Student: How does the starting design sit on its target? Here are the sequences.

The target, 8-oxo-dGTP diphosphatase: MKVIKVVAAIIHEDHKILIAKRNYGEFDGLFEFPGGKVEPGETGEEAIVREIQEEMHVDIAVERFYTNVQYDYPTFHLDMDCYLCHLEDHHLKLDAHSEVKWIDHDDPSIKWCPADTFVINTLIERGF

The binder, a nanobody: EVQLVESGGGLVQAGGSLRLSCVASGIILRKYITAWYRQPPGNERDWVATIYDERINYADSVKGRFTVSRDNAKNTLYLQMNSLEPEDTATYYCWDGISPIWGQGTLVTVSS

A model of the two together, with the target as the first chain:
């Protein structure tokens, strides 16, 4: 099974975190922590900054590594490193997502991409 | 304890139709993210369609030809396949992304 290395941003502000609804692909309409594939020659931190700039047109600062998720999708294995980040500006333009939400708790109305359920569960476990 | 069982595969001529079924036990399909995947002979698995709540996402290669539906009373997911092409020949699998689990698959062969 091929492995796809991705990074995701846990962007936090005022005790809330940013989540985004995908606007494409198999999981169109499901929420995720925004991010994308690591490109050859990039560190994970470089990749997440680039991905957020590409997808949302904002600068973020990476604070630290938060968690890793390993998940078997039917066509690939996901290897996802998640980083705690904060916004350096607030002028979001959404190219890959149909909406964003700032949440301070999980609730049943939020439908998560399967792998991202592990990220939200870790956030809850650690005192989100 | 959780199982997905596919059925309804068979041999069909190009242009024909088939309906596949996936019967679930141990989970309530309506509350889960479920999908159809297919594996053509000698090739890797391909995504076909995903359903969650009332939303259905289709792969471009099947849009307009395939329809997913769910019978909540029978806890069964369906794939209606119309206008079948030889390229649709594959073993079709039902998948649940929360458990996660696979069915054993049902073979569809489309002859020209």
């Amino acid at each position: 099974m091929k492995v796809i290395k991705v990074v995701a941003a846990i962007i936090h502000e005022d005790h809330k975190i940013l989540i985004a609804k995908r606007n494409y692909g198999e999981f169109d309409g499901l929420f995720e922590f925004p991010g994308g594939k690591v490109e050859p020659g990039e560190t994970g931190e470089e990749a997440i900054v680039r991905e957020i700039q590409e997808e949302m047109h904002v600068d973020i600062a990476v604070e630290r590594f938060y968690t890793n998720v390993q998940y078997d999708y039917p066509t690939f294995h996901l290897d996802m490193d998640c980083y705690l980040c904060h916004l350096e500006d607030h002028h979001l333009k959404l190219d890959a997502h149909s909406e964003v939400k700032w949440i301070d708790h999980d609730d049943p109305s939020i439908k998560w991409c399967p792998a991202d359920t592990f990220v939200i569960n870790t956030l809850i476990e650690r005192g989100f | 304890e959780v199982q997905l069982v596919e059925s309804g595969g068979g041999l069909v001529q190009a242009g024909g139709s088939l309906r596949l079924s996936c019967v679930a036990s141990g989970i309530i399909l309506r509350k889960y993210i479920t999908a159809w995947y297919r594996q053509p002979p000698g090739n890797e698995r391909d995504w076909v369609a995903t359903i969650y709540d009332e939303r259905i996402n289709y792969a471009d290669s099947v849009k307009g030809r395939f329809t997913v539906s769910r019978d909540n009373a029978k806890n069964t997911l369906y794939l209606q396949m119309n206008s079948l092409e030889p390229e649709d020949t594959a073993t079709y699998y039902c998948w649940d992304g929360i458990s996660p689990i696979w069915g054993q698959g049902t073979l569809v062969t489309v002859s020209s």

Tutor: All structures and outcomes here come from a prediction model, so real binding may differ. Numbering is sequential along each chain, not an antibody scheme.

The binder's CDR2 lies along the target's E26 to L30 stretch and reaches its K111, while I33 in CDR1 rests on target L30 and P114. In CDR3, W95 packs against target F27, Y71, Y73 and P74. The framework helps too: Y37 and W47 hydrogen-bond to target E26, and Y37, R45 and W102 meet target P74.

Student: What does Y52F/N57R do? The binder's Y52 touches target G29 and L30 and hydrogen-bonds to the D28 backbone; its N57 bonds to the E26 and D28 backbone.

Tutor: Predicted affinity is far lower, and the model cannot place the binder confidently. Losing a hydroxyl and a compact amide may undo those backbone bonds, though the two effects can't be separated.

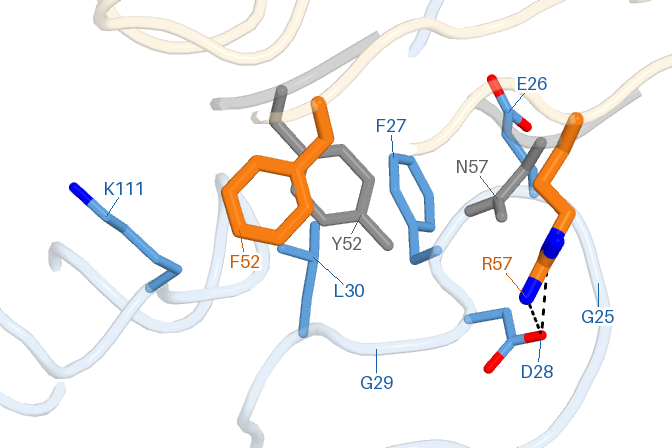
Y52F/N57R near target E26, D28 and L30, with old side chains gray, new ones orange and target residues blue. Only one of the repeated predictions is pictured each time, with dashes for its possible hydrogen bonds; the description keeps to bonds found in a majority of the models.

Student: And G97L? That glycine's backbone hydrogen-bonds to target Y71.

Tutor: The calculation strongly disfavors it, giving no reliable pose. Leucine is probably too bulky where the backbone comes so close to the target.

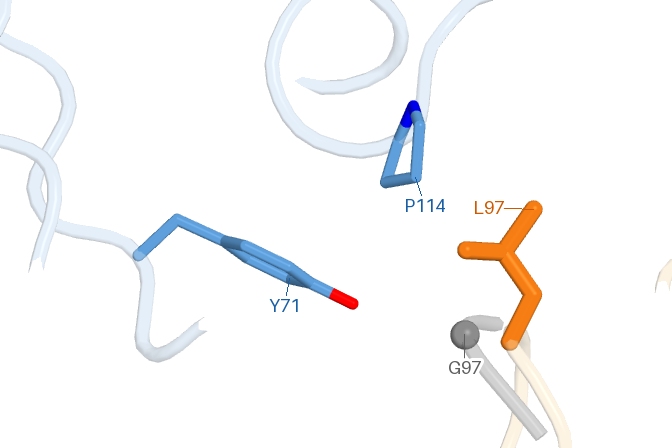
G97L with target Y71 and P114.

Student: N57D/P100L alters the asparagine on the target's E26 and D28 backbone, and a proline resting on its Y71.

Tutor: It is far inferior by the score, with no dependable placement. Aspartate cannot donate hydrogen bonds as the amide does, and may be repelled by those two acidic residues. The leucine could also contribute.

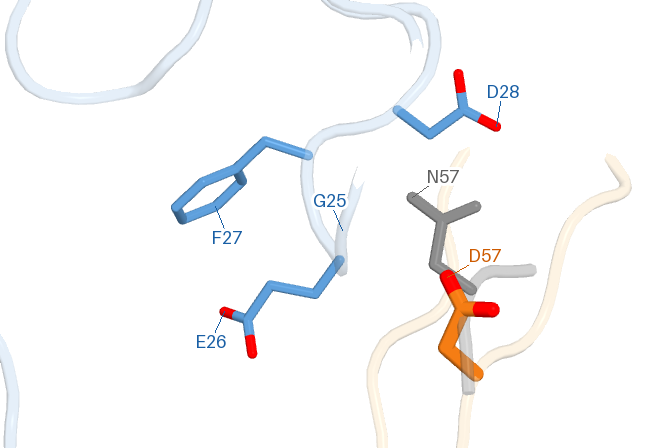
N57D beside target E26 and D28.

Student: What about Y52K/R55L? Besides the tyrosine, it replaces an arginine that forms a salt bridge and a backbone hydrogen bond with target D28.

Tutor: Predicted affinity falls steeply, and the pose is uncertain. Lysine may be unwelcome near target L30 and the positive K111, but either change could be responsible.

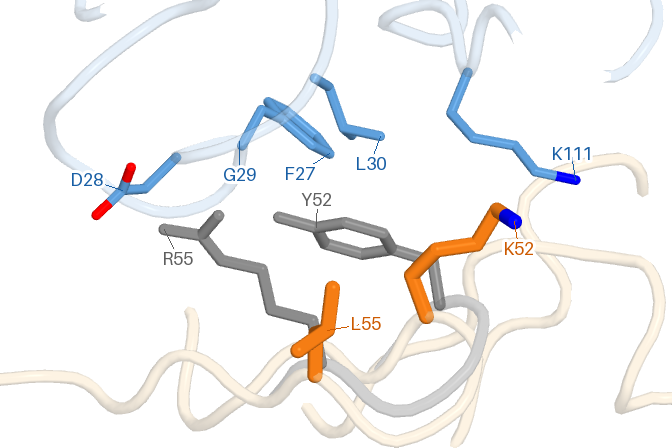
Y52K/R55L laid onto the earlier design's pose, with target D28, L30 and K111.

Student: R55I/P100T also removes that arginine from target D28, along with the proline on target Y71.

Tutor: This variant is strongly favored by the calculation and becomes the incumbent. I55 packs against target L30 and K111, Y52 now reaches K111 too, and T100 keeps the Y71 contact. The binder's W47 and T50 lose their hydrogen bonds to target E26. Nonpolar packing may be worth more than an exposed salt bridge, although threonine could share the credit.

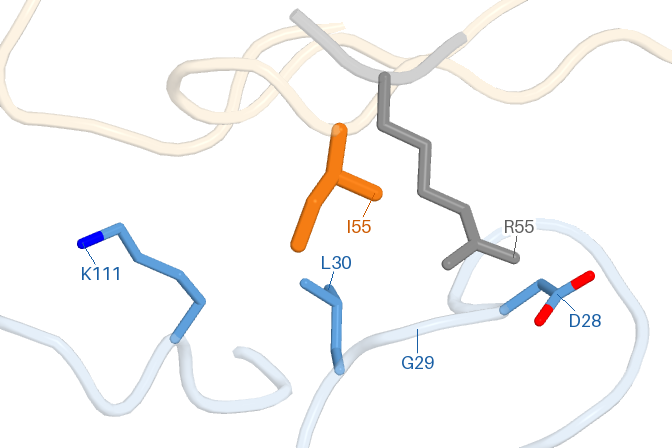
R55I with target D28, L30 and K111.

Student: Then Y52S/I55Y, at the two residues now covering target L30 and K111?

Tutor: Against the incumbent, predicted affinity is much lower, and no trustworthy pose emerges. A ring at 55 may not fit where isoleucine does, while serine offers little to pack with.

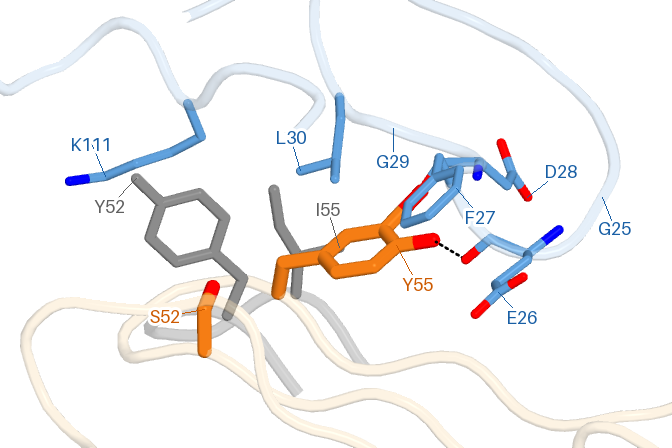
Y52S/I55Y with target D28, L30 and K111.

Student: How does I33E fare? In the incumbent, that isoleucine lies against target F27 and P114.

Tutor: By the score it is greatly inferior, and the binder finds no convincing position. This lone change puts a charge against a nonpolar patch, where glutamate would likely shed water without gaining a partner.

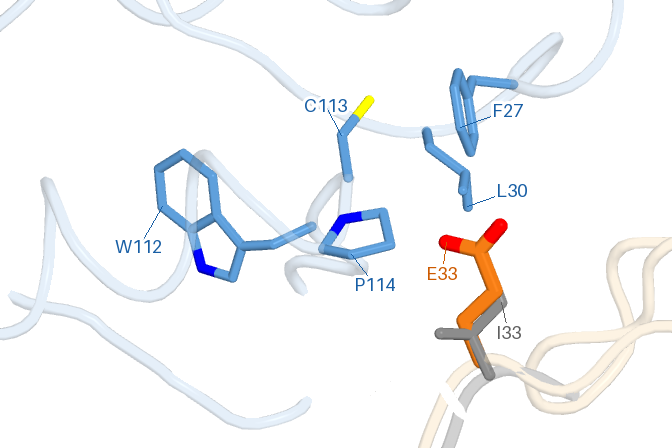
I33E with target F27, L30 and P114.

Student: Y52E/T100Y replaces the tyrosine on target L30 and K111 and the threonine on target Y71.

Tutor: The calculation heavily disfavors the pair and cannot settle on a pose. Glutamate could in principle pair with K111, but it may suit L30 poorly, or tyrosine may crowd position 100.

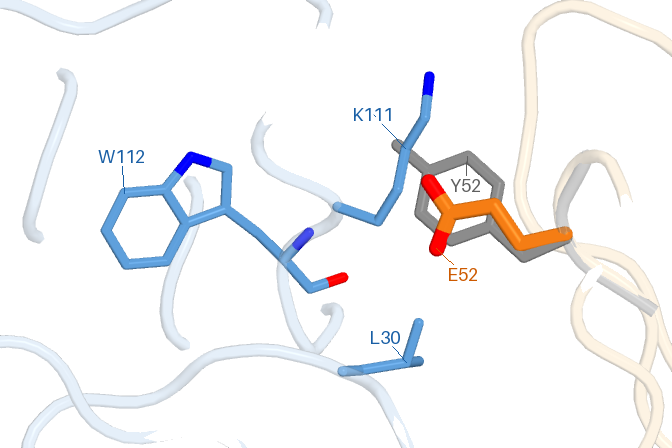
Y52E with target L30, K111 and W112.

Student: What of I98Q/T100Q? The binder's I98 only grazes target Y71, while T100 packs against it.

Tutor: Predicted affinity is higher, making this the incumbent. Q100 still leans on Y71 and adds a hydrogen bond to the target's D72 backbone, and the binder's W95 gains contact with target P114. Q98 has no lasting contact. The new bond is a plausible reason, though the changes come together.

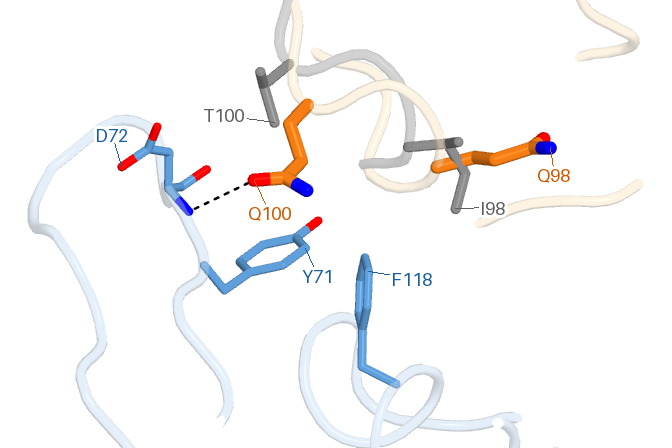
I98Q/T100Q with target Y71, D72 and F118.

Student: Y52R/D53G takes the tyrosine off target L30 and K111, and removes an aspartate that forms a salt bridge with K111.

Tutor: It is inferior by the score, by a wide margin. R52 touches only L30, G53 holds nothing, and contacts with target Y73, P74 and T75 drop away elsewhere. Trading a negative charge for a positive one beside K111 probably hurts.

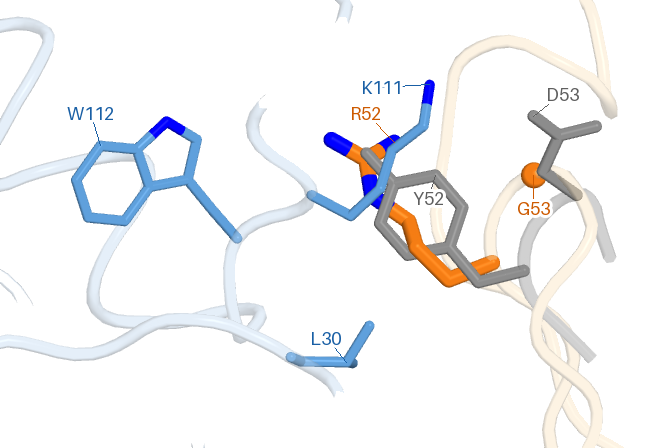
Y52R/D53G with target L30, K111 and W112.

Student: And N57K/Q100H? Both old amides bond to target backbone, N57 at E26 and D28, Q100 at D72.

Tutor: Predicted affinity is far lower, with no credible pose. Every replacement of N57 so far, positive or negative, belongs to a strongly disfavored pair. That suggests the amide's geometry matters, though it has not been changed alone.

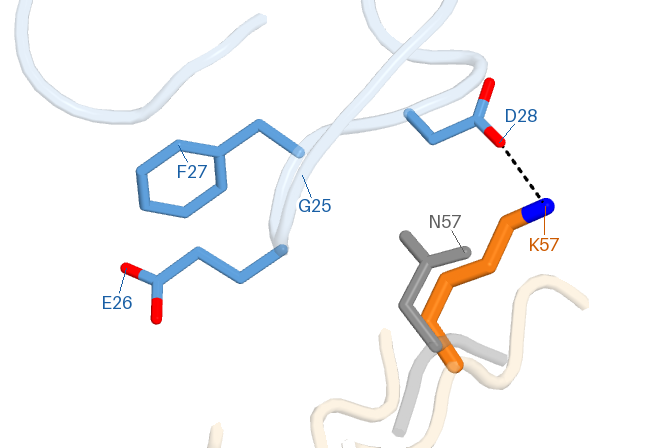
N57K beside target E26 and D28.

Student: Y52V/I55V shrinks both side chains lying on target L30 and K111.

Tutor: The calculation disfavors it. Both valines touch L30 but neither reaches K111, and the binder's R45 loses target P74. They may be too short to cover the lysine's hydrocarbon stem.

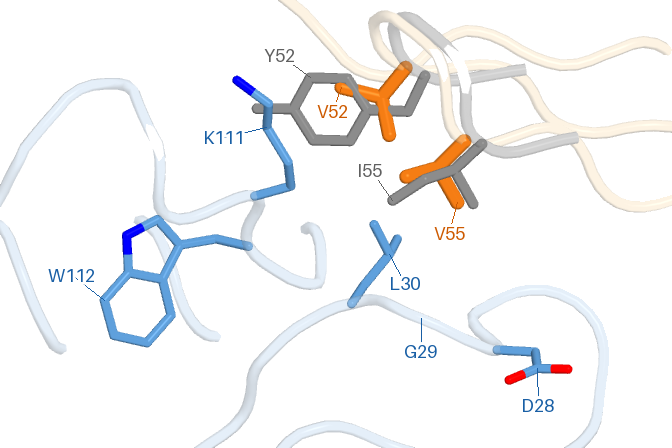
Y52V/I55V with target L30 and K111.

Student: What happens with D53L/G97I, at the salt bridge to target K111 and the backbone bond to target Y71?

Tutor: Predicted affinity drops sharply. L53 touches K111 without pairing with its charge. I97 packs against target Y71 and P114 but loses the backbone bond, and the binder's I55 loses its contacts. The added packing apparently cannot repay those losses.

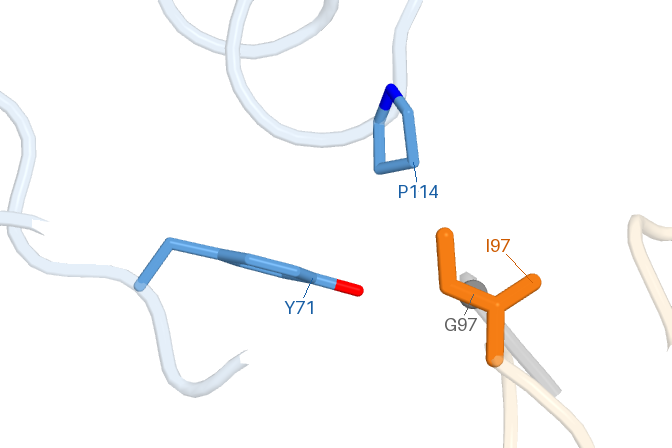
G97I with target Y71 and P114.

Student: Y52Q/G97M changes the tyrosine on target L30 and K111, and again the glycine bonded to target Y71.

Tutor: This variant is far inferior by the score. Yet Q52 keeps both contacts, and M97 keeps the bond while reaching target P114. The binder's R45 loses target P74 and its W95 loses P114, which hardly explains so large a fall. Crowding at 97 is one possibility.

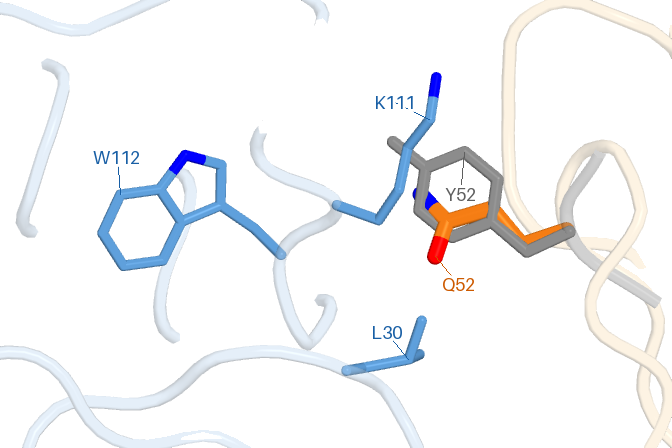
Y52Q with target L30, K111 and W112.

Student: What about Q100L alone? The glutamine rests on target Y71 and bonds to the D72 backbone.

Tutor: Predicted affinity is lower. Leucine keeps the Y71 contact but cannot make the hydrogen bond, and the binder's W95 leaves target P114. This single change supports the idea that the amide at 100 matters.

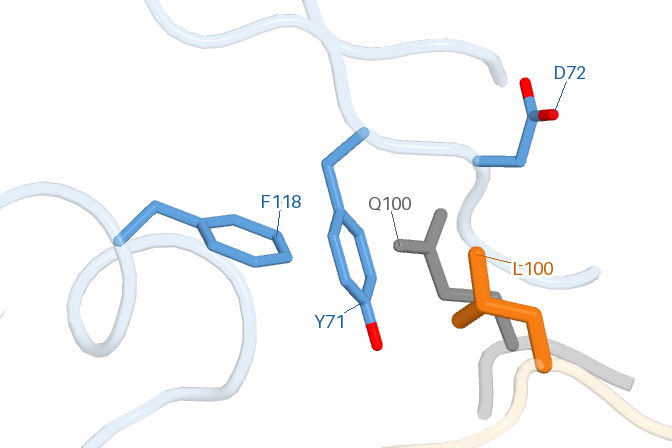
Q100L with target Y71, D72 and F118.

Student: In T50L/Y52A, the old threonine only brushes target E26, and the tyrosine covers target L30 and K111.

Tutor: The two designs are about level by the score, so the incumbent stays. L50 packs against target E26 and F27, while A52 scarcely meets L30. Leucine may compensate for the missing ring, so tyrosine at 52 is not indispensable in every setting.

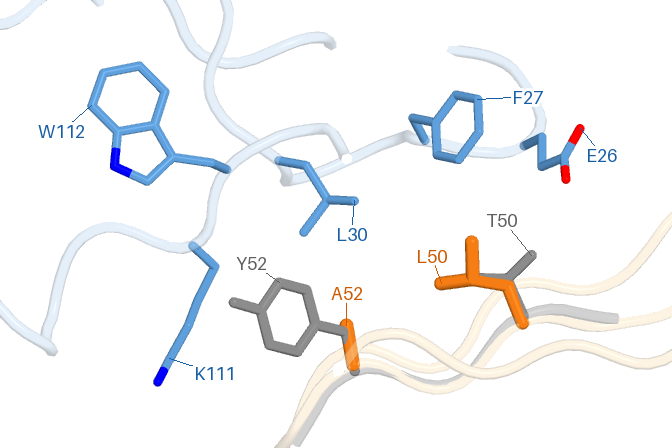
T50L/Y52A with target E26, F27, L30 and K111.

Student: And G97A, at the glycine whose backbone bonds to target Y71?

Tutor: It is favored by the calculation and becomes the incumbent. A97 keeps the bond and packs against target P114, which W95 no longer touches. The binder's W47 regains its bond to target E26 and its I33 meets target L30, while I55 loses L30 and K111. A methyl group seems to fill a small space that leucine, isoleucine and methionine would overfill.

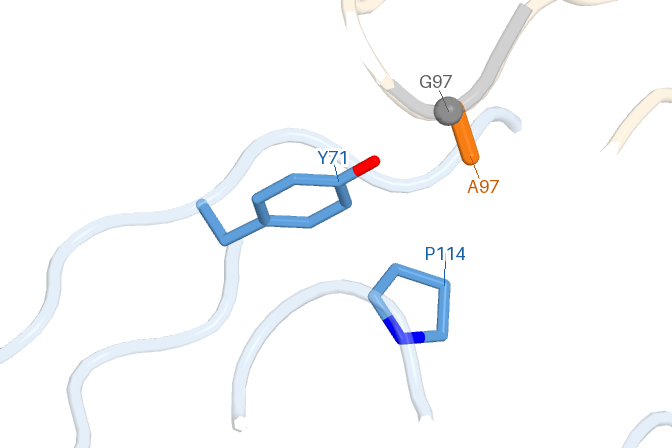
G97A with target Y71 and P114.

Student: Which design is best overall?

Tutor: That one, carrying R55I/G97A/I98Q/P100Q relative to the start. Its predicted affinity is far higher than the starting design's, and its interface is modelled with confidence.

Its sequence is: EVQLVESGGGLVQAGGSLRLSCVASGIILRKYITAWYRQPPGNERDWVATIYDEIINYADSVKGRFTVSRDNAKNTLYLQMNSLEPEDTATYYCWDAQSQIWGQGTLVTVSS

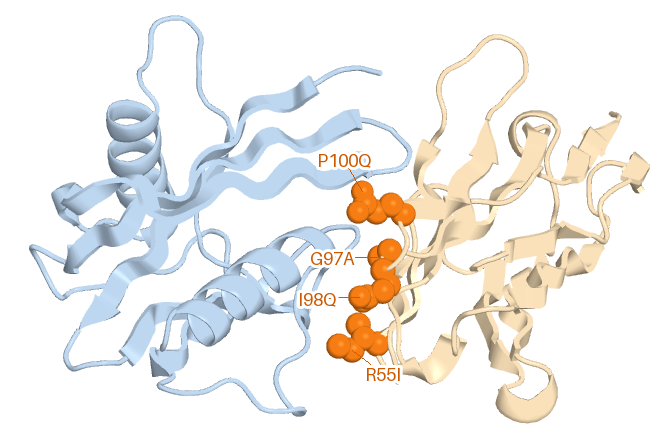
The whole final complex, with the target pale blue, the binder pale orange and side chains that differ from the start as orange spheres.

Student: So what does this target want from a binder?

Tutor: The predictions favor a nonpolar residue at binder position 33, over target L30 and P114, and alanine at 97, small enough to touch P114 while its backbone bonds to target Y71. At 100 they favor glutamine, which both packs on Y71 and reaches the target's D72 backbone.

On weaker evidence from paired changes, they favor keeping N57 on the target's E26 and D28 backbone, D53 opposite target K111, and Y52 across L30 and K111, although leucine at 50 with alanine at 52 does about as well. Isoleucine at 55 and glutamine at 98 arrive in favored pairs, but neither holds a steady contact in the final model. The binder's Y37, R45, W47 and W95, never varied, carry much of the remaining interface around target E26 and Y71 to T75.

The calculations argue against a charge at 33, bulk at 97 and leucine in place of Q100, and less directly against charged residues at 52 or 57 and giving up the salt bridge at 53.